Mutating a nanobody against an XRE family transcriptional regulator

The target, an XRE family transcriptional regulator: MTLSEFFKSATPDERHRLAAACETSSEYLRHCVAKRRKPSPELARKLCAAEPRFTLAELRPDLWAYNSPNEASS

The starting nanobody, numbered sequentially along the chain: QVQLVQSGGGLVQAGGSLRLSCAASVRVSDLSLVGWYRQAPGKQRELVADIVSGLPDYYADSGKGRFTISRDNAKNTVYLQMNRLKPEDTAVYYCHALRLSGGISVAWGQGTQVTVSS

Structure prediction before any mutation:
Amino acid sequence: MTLSEFFKSATPDERHRLAAACETSSEYLRHCVAKRRKPSPELARKLCAAEPRFTLAELRPDLWAYNSPNEASS
Amino acid sequence: QVQLVQSGGGLVQAGGSLRLSCAASVRVSDLSLVGWYRQAPGKQRELVADIVSGLPDYYADSGKGRFTISRDNAKNTVYLQMNRLKPEDTAVYYCHALRLSGGISVAWGQGTQVTVSS
């Protein structure tokens, strides 16, 4: 799942809960979607940890698409 | 890093109750997110309930009004109280936690089977 796909189906409350779990704001996540701004590597890891439907390869294909998909870091 | 050990679960008749437990190796107050997922055979894993720091507790529609998530900081344990159980609640239940302090740490419990007979 990409961040854009999440925003298509997520309610404002679901967006806010994800953002709070990751110590960021729903406005920042929306700007990542709207401005095509990539989340930082650290934020991408937090997003995957908080929401299992995310993958590092889908959030940052520039950093993880060349490795095996679903390789989670601890 | 965070380790989660589950207990509880088992076989219960429809209308019965179970309490699932999830013991954390760290203070549960240090978790930014802790919650419960479930997965029935042939289905995708779905969120049941969670606690996110600073927000009201969340319940999916499937368990709203029947399930209660709670935590006991003294025991470093998270609970899922499940009342009025139905056969469709039959699944493997997993606890899930995220800690951000001191680096990103994500954990899953080992899973516990809940079987509700009619």

Every structure and binding verdict here came from computation, not from experimental measurement.

1. The first round put threonine in place of Asp57 and lysine in place of Tyr58, both in the nanobody's CDR2, and the predicted effect was positive. Tyr58 had rested against the target's Arg17. Lysine kept that contact and formed a salt bridge with target Glu14, perhaps outweighing its closeness to Arg17's like charge. Position 57 only grazed Arg17 either way. The pair, whose contributions could not be separated, became the current lead.

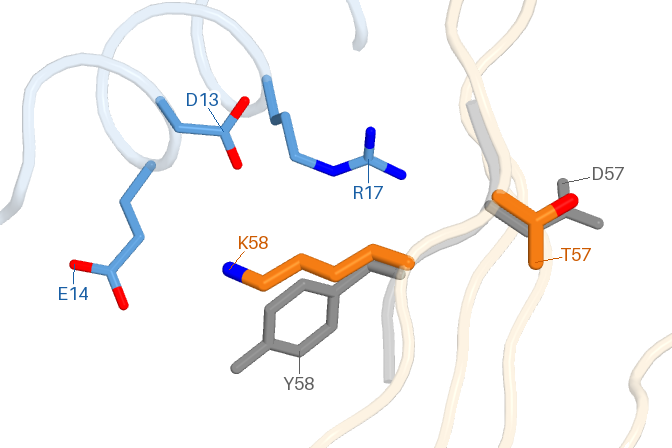
Lysine in place of Tyr58 and threonine in place of Asp57 near Asp13, Glu14 and Arg17, with old side chains gray, new ones orange and target residues blue. Only one of the repeated predictions is pictured each time, with dashes for its possible hydrogen bonds; only those that persist from model to model count as bonds in the text.

2. Arginine in place of both Lys58 and CDR3's Leu100 had a negative predicted effect. Arg58 lost the bridge to target Glu14 while remaining near positive Arg17. Leu100 had nestled against the target's Cys22, Glu23 and Lys46, whereas Arg100 merely brushed Glu23. New backbone hydrogen bonds elsewhere apparently did not compensate.

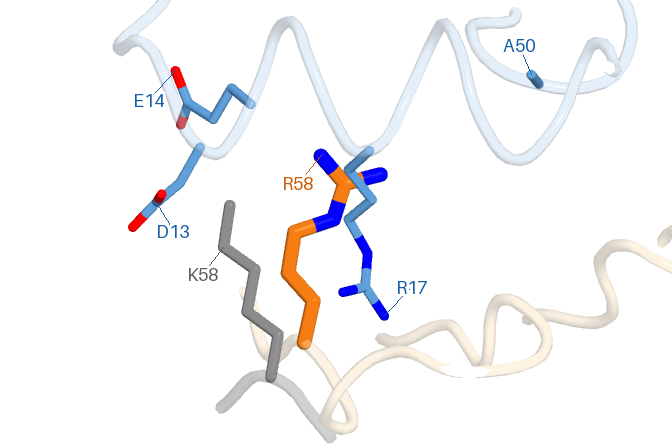
Arginine in place of Lys58, with target Asp13, Glu14, Arg17 and Ala50.

3. With methionine in place of CDR1's Ser32 and glutamate in place of CDR3's Ile104, the predicted effect was strongly negative. No reliable binding pose emerged. Methionine could not supply serine's side-chain hydrogen bond to the target's Ala21 backbone, and glutamate put a charge where isoleucine had leaned on target Arg45 and Lys46. Either might have been responsible.

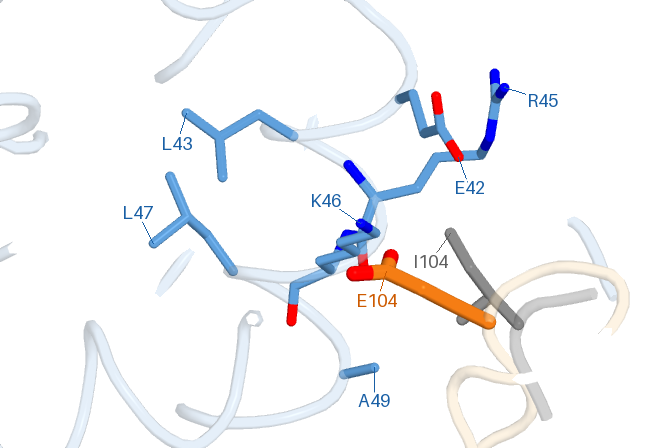
Glutamate in place of Ile104, overlaid on the earlier pose near target Glu42, Arg45 and Lys46.

4. Isoleucine in place of Leu33, in CDR1, gave a large negative predicted effect. Leucine had touched the target's Ala21 and Ala50, but the variant could not be placed with confidence. Since isoleucine is equally large and oily but branches nearer the backbone, shape seemed to matter here.

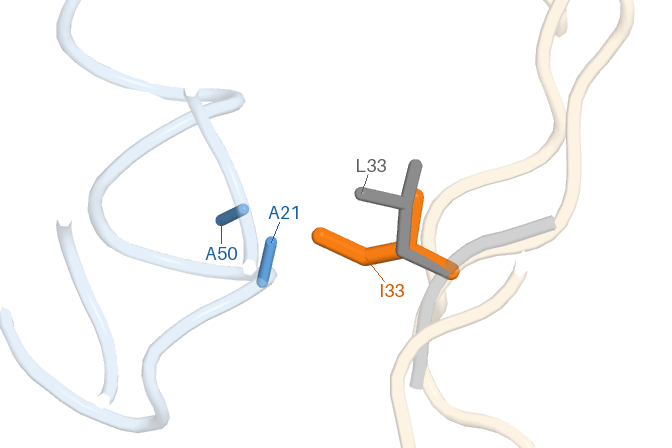
Isoleucine in place of Leu33, laid onto the earlier pose beside target Ala21 and Ala50.

5. For tyrosine in place of Leu100, the predicted effect was sharply negative, and the modelled complex became uncertain. Leucine's spot against the target's Cys22, Glu23 and Lys46 may have suited a compact aliphatic side chain better than a broad, rigid ring.

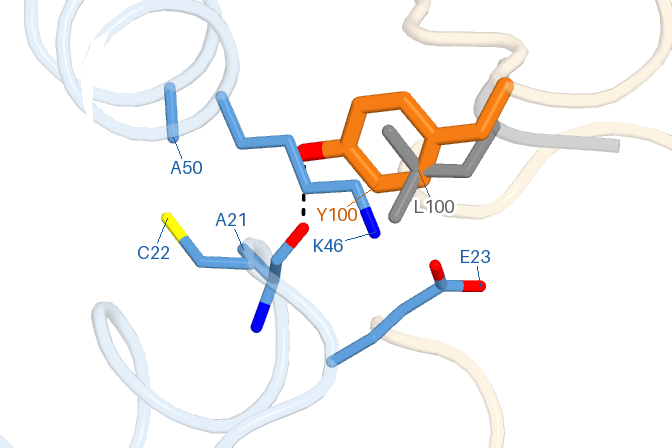
Tyrosine in place of Leu100, with target Cys22, Glu23 and Lys46.

6. Aspartate in place of Leu33 was strongly negative in its predicted effect and left no dependable pose. The methyl groups of target Ala21 and Ala50 offered a carboxylate nothing to pair with. Together with round 4, this suggested a need for both leucine's hydrophobicity and its shape.

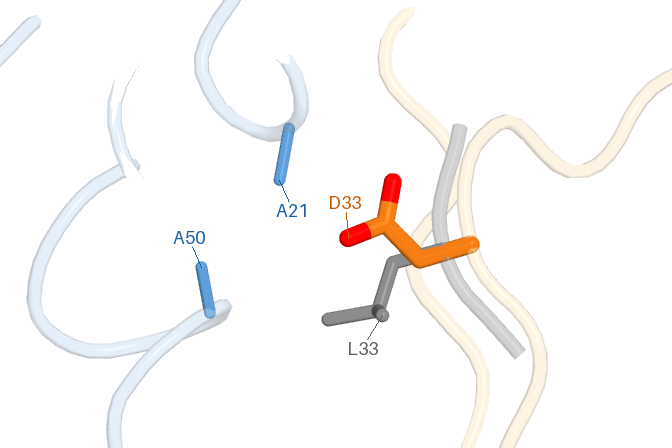
Aspartate in place of Leu33, overlaid on the earlier pose beside target Ala21 and Ala50.

7. Next came methionine in place of Lys58 and phenylalanine in place of Leu100, with a heavily negative predicted effect. The binding arrangement was unresolved. Methionine lacked the charge to bridge to target Glu14, and phenylalanine brought another ring to the site by target Cys22. Round 5 made the ring a suspect, without clearing methionine.

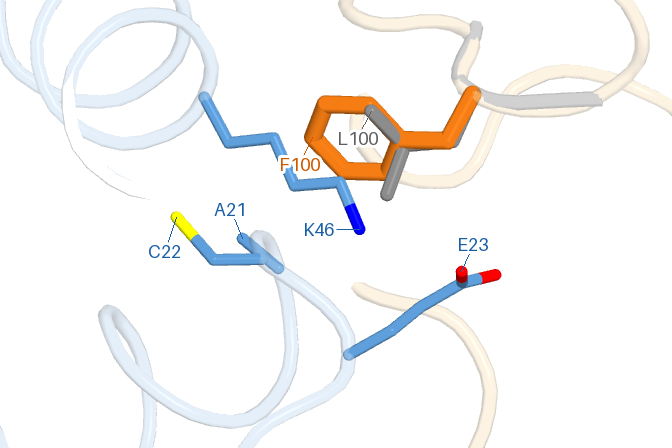
Phenylalanine in place of Leu100, laid onto the earlier pose near target Cys22, Glu23 and Lys46.

8. Valine in place of Leu98, in CDR3, had a positive predicted effect. Leucine had contacted the target's Ala49 and Ala50, while valine kept only Ala49. The contacts alone did not explain the gain, though a smaller side chain may have let the loop settle against this helix. Val98 joined the current lead.

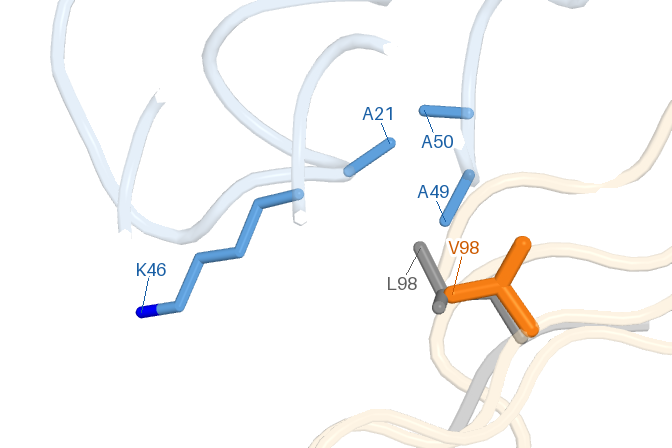
Valine in place of Leu98, with target Ala21, Lys46, Ala49 and Ala50.

9. The predicted effect of arginine in place of CDR2's Asp50, with phenylalanine in place of Ile104, was severely negative. Asp50 had formed a salt bridge with target Arg17, so the reversed charge plausibly turned attraction into repulsion. With no trustworthy pose, phenylalanine's fit against target Arg45 and Lys46 could not be judged.

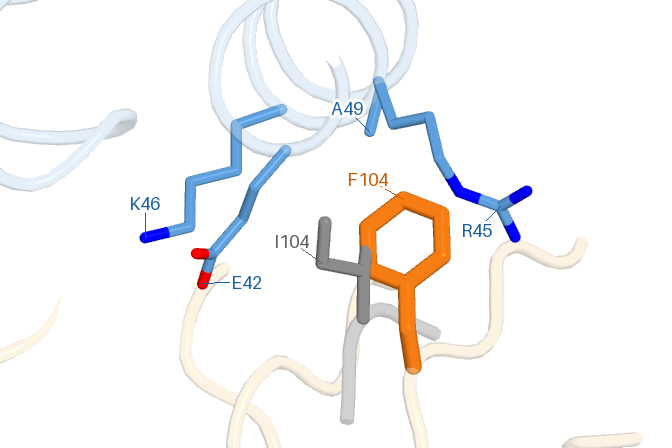
Phenylalanine in place of Ile104, with target Glu42, Arg45, Lys46 and Ala49.

10. Putting valine in place of Leu55, in CDR2, produced a negative predicted effect. Leucine had stretched across His16, Arg17 and Ala20 on a target helix, but valine touched only His16. It was probably too short to cover that surface.

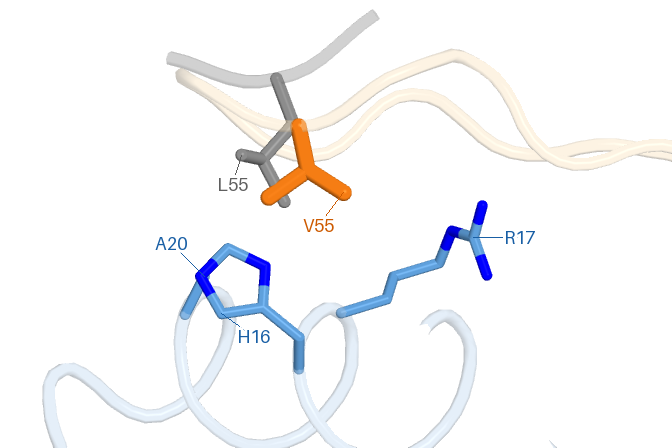
Valine in place of Leu55, with target His16, Arg17 and Ala20.

11. Leucine in place of Thr57 had an essentially neutral predicted effect. Both residues only skimmed the target's Arg17, so the added hydrophobic bulk presumably had little to act on. The current lead kept threonine.

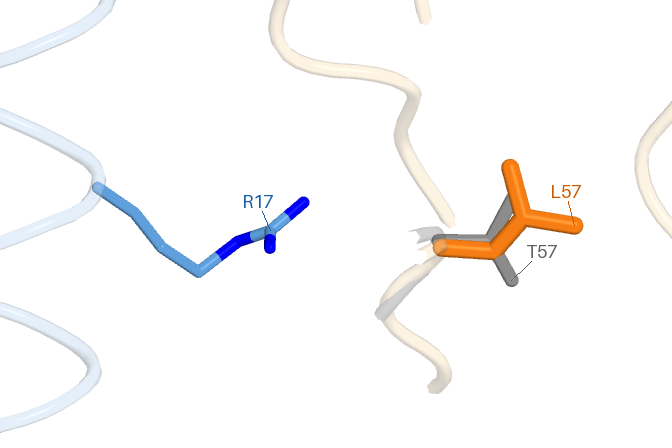
Leucine in place of Thr57, near target Arg17.

12. With asparagine in place of Asp50 and phenylalanine in place of Ile104, the predicted effect was about neutral. Asparagine traded the salt bridge for hydrogen bonding to the same target Arg17. Phenylalanine retained target Arg45 and Lys46 and also reached Ala49. Neither was adopted, but the tolerated ring pointed to Arg50 as the likelier problem in round 9.

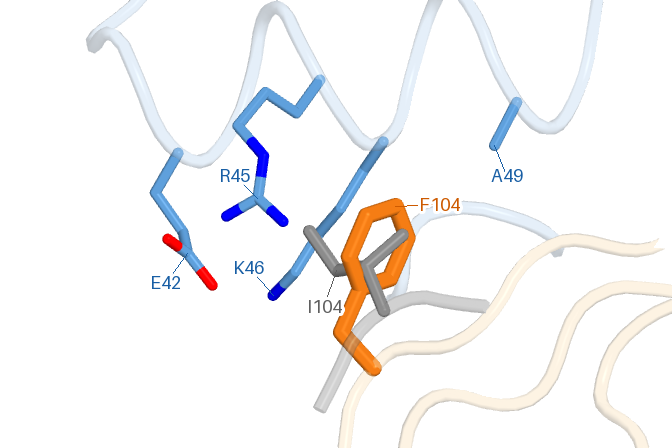
Phenylalanine in place of Ile104, beside target Glu42, Arg45, Lys46 and Ala49.

13. Histidine in place of Leu55 and serine in place of CDR3's Val106 together had a large negative predicted effect. Histidine held on to target Arg17 but gave up His16 and Ala20, while serine still touched target Ala49. Reduced coverage at position 55 echoed round 10, although the smaller, polar serine could also have contributed.

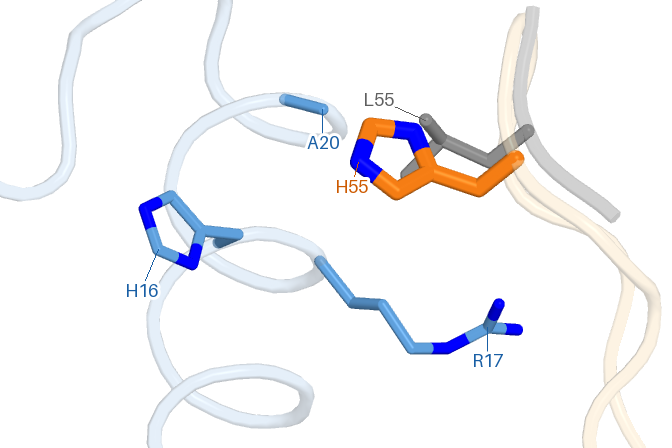
Histidine in place of Leu55, with target His16, Arg17 and Ala20.

14. When aspartate went in place of CDR2's Ile51 and histidine in place of Leu100, the predicted effect was strongly negative. No convincing complex was modelled. Ile51 had hardly met target Arg17, but this position usually faces a nanobody's core, where charge could disturb the fold. Histidine, meanwhile, replaced leucine's contact surface for target Cys22, Glu23 and Lys46 with a polar ring.

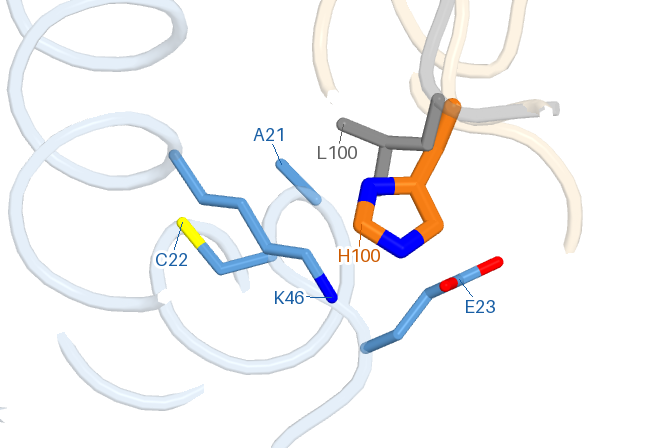
Histidine in place of Leu100, overlaid on the earlier pose near target Cys22, Glu23 and Lys46.

15. For tyrosine in place of Val106, the predicted effect was negligible. Tyrosine lay against target Ala49 as valine had, suggesting room for a ring, though the nanobody's framework Tyr37 lost touch with target Pro52. The current lead stayed unchanged.

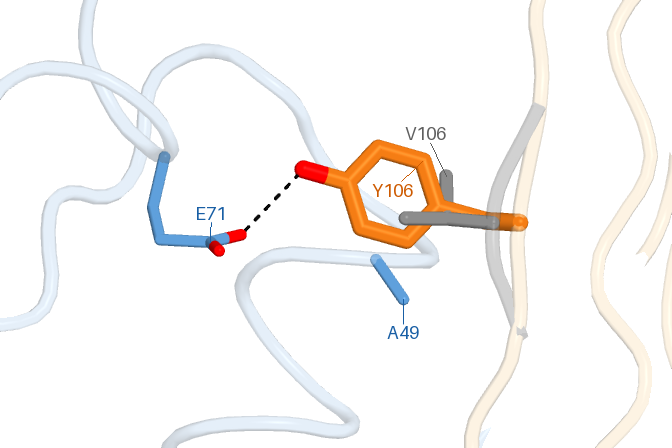
Tyrosine in place of Val106, with target Ala49 and Glu71.

16. Isoleucine in place of Val106 brought a steeply negative predicted effect. It still touched target Ala49, but the nanobody's Leu33 came away from target Ala21, and its His96 from target Ala50. The interface may have shifted. Since the larger tyrosine had been tolerated, size alone did not explain this result.

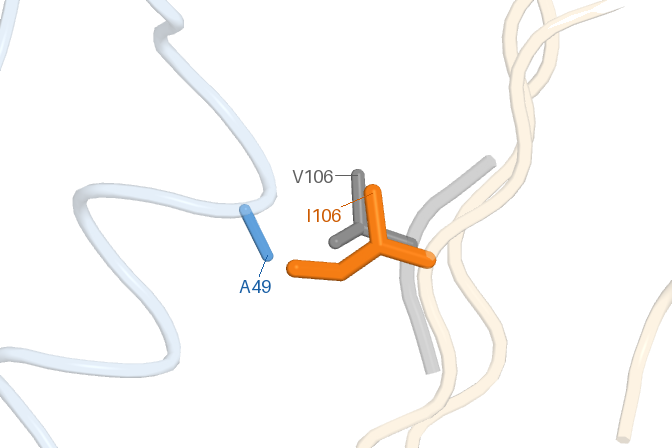
Isoleucine in place of Val106, beside target Ala49.

17. The predicted effect of phenylalanine in place of Val98 was strongly negative. The ring added target Lys46 and Ala50 to valine's contact with Ala49, while the nanobody's His96 lost its packing on Ala50. Valine, leucine and phenylalanine thus fared progressively worse as they grew, which suggested crowding despite the extra contact.

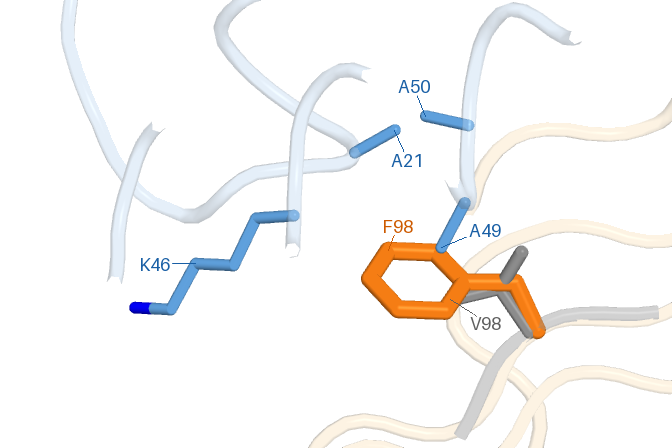
Phenylalanine in place of Val98, with target Ala21, Lys46, Ala49 and Ala50.

18. Asparagine in place of Ser32, with valine in place of Ile104, yielded a positive predicted effect. Serine's hydrogen bond to the target's Ala21 backbone gave way to one between asparagine and Glu23, in a target loop. Valine maintained the contacts with target Arg45 and Lys46. The longer polar side chain may have helped, but neither mutation was tested alone. Both entered the current lead.

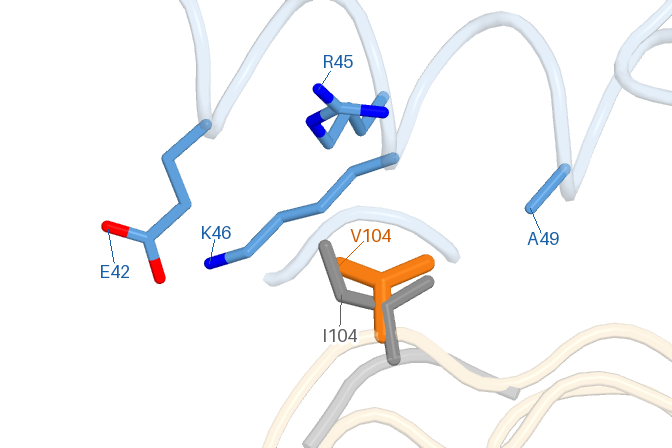
Valine in place of Ile104, with target Glu42, Arg45, Lys46 and Ala49.

19. Isoleucine in place of CDR2's Val52 and tyrosine in place of Lys58 had a negative predicted effect. Isoleucine covered the same target Arg17, Ala20 and Ala21 as valine. Tyrosine kept Arg17 but lost the bridge to Glu14, and the nanobody's Asn32 switched from target Glu23 to the Ala21 backbone. The missing bridge was a plausible cause, though not an isolated one, and the current lead stood.

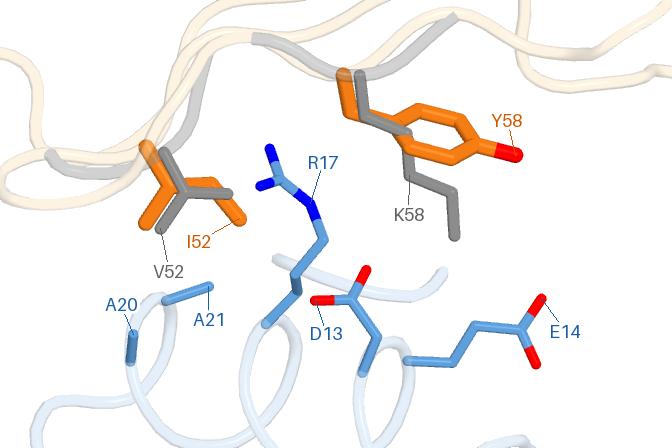
Isoleucine in place of Val52 and tyrosine in place of Lys58, with target Glu14, Arg17, Ala20 and Ala21.

The best design overall came from round 18 and carried Asn32, Thr57, Lys58, Val98 and Val104. Its predicted binding was far better than the starting nanobody's, with moderate confidence in the modelled interface.

Its sequence was: QVQLVQSGGGLVQAGGSLRLSCAASVRVSDLNLVGWYRQAPGKQRELVADIVSGLPTKYADSGKGRFTISRDNAKNTVYLQMNRLKPEDTAVYYCHAVRLSGGVSVAWGQGTQVTVSS

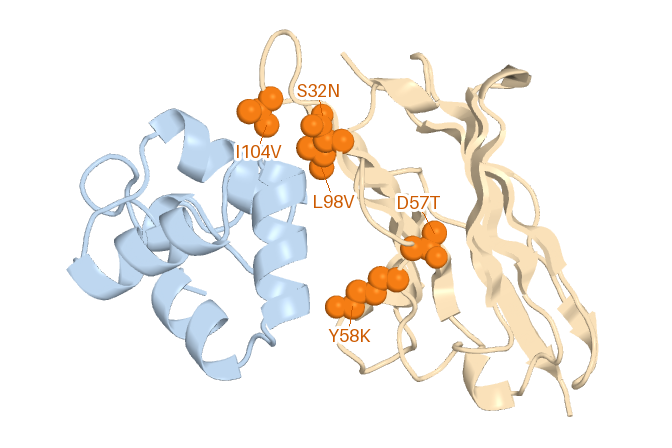
The whole final complex, with the target pale blue, the nanobody pale orange and side chains that differ from the start as orange spheres.

Taken together, the predictions favored well-fitted aliphatic side chains against the target's alanine-rich helices, with polar partners for nearby charges. On the nanobody, that meant Leu33 against target Ala21 and Ala50, Leu55 across His16, Arg17 and Ala20, and Leu100 against Cys22, Glu23 and Lys46. Small valines suited position 98, beside target Ala49, and position 106, where tyrosine also passed. Position 104 accepted several hydrophobic residues, and position 57 appeared permissive.

The favored polar partners, all judged from paired mutations, were Lys58 for target Glu14, aspartate or asparagine at 50 for Arg17, and Asn32 for Glu23. The best design also retained Val52 against target Arg17, Ala20 and Ala21, hydrogen bonds from Pro56 to Arg17 and from His96 to Ala49, and framework Tyr37 and Trp108 against Pro52.

The predictions argued against rings at nanobody position 100, bulk at 98, a shorter side chain at 55, aspartate at 33 and, probably, a positive charge at 50. Even isoleucine was disfavored at 33 and 106, so this target appeared to want the particular shape of a side chain as well as its hydrophobicity.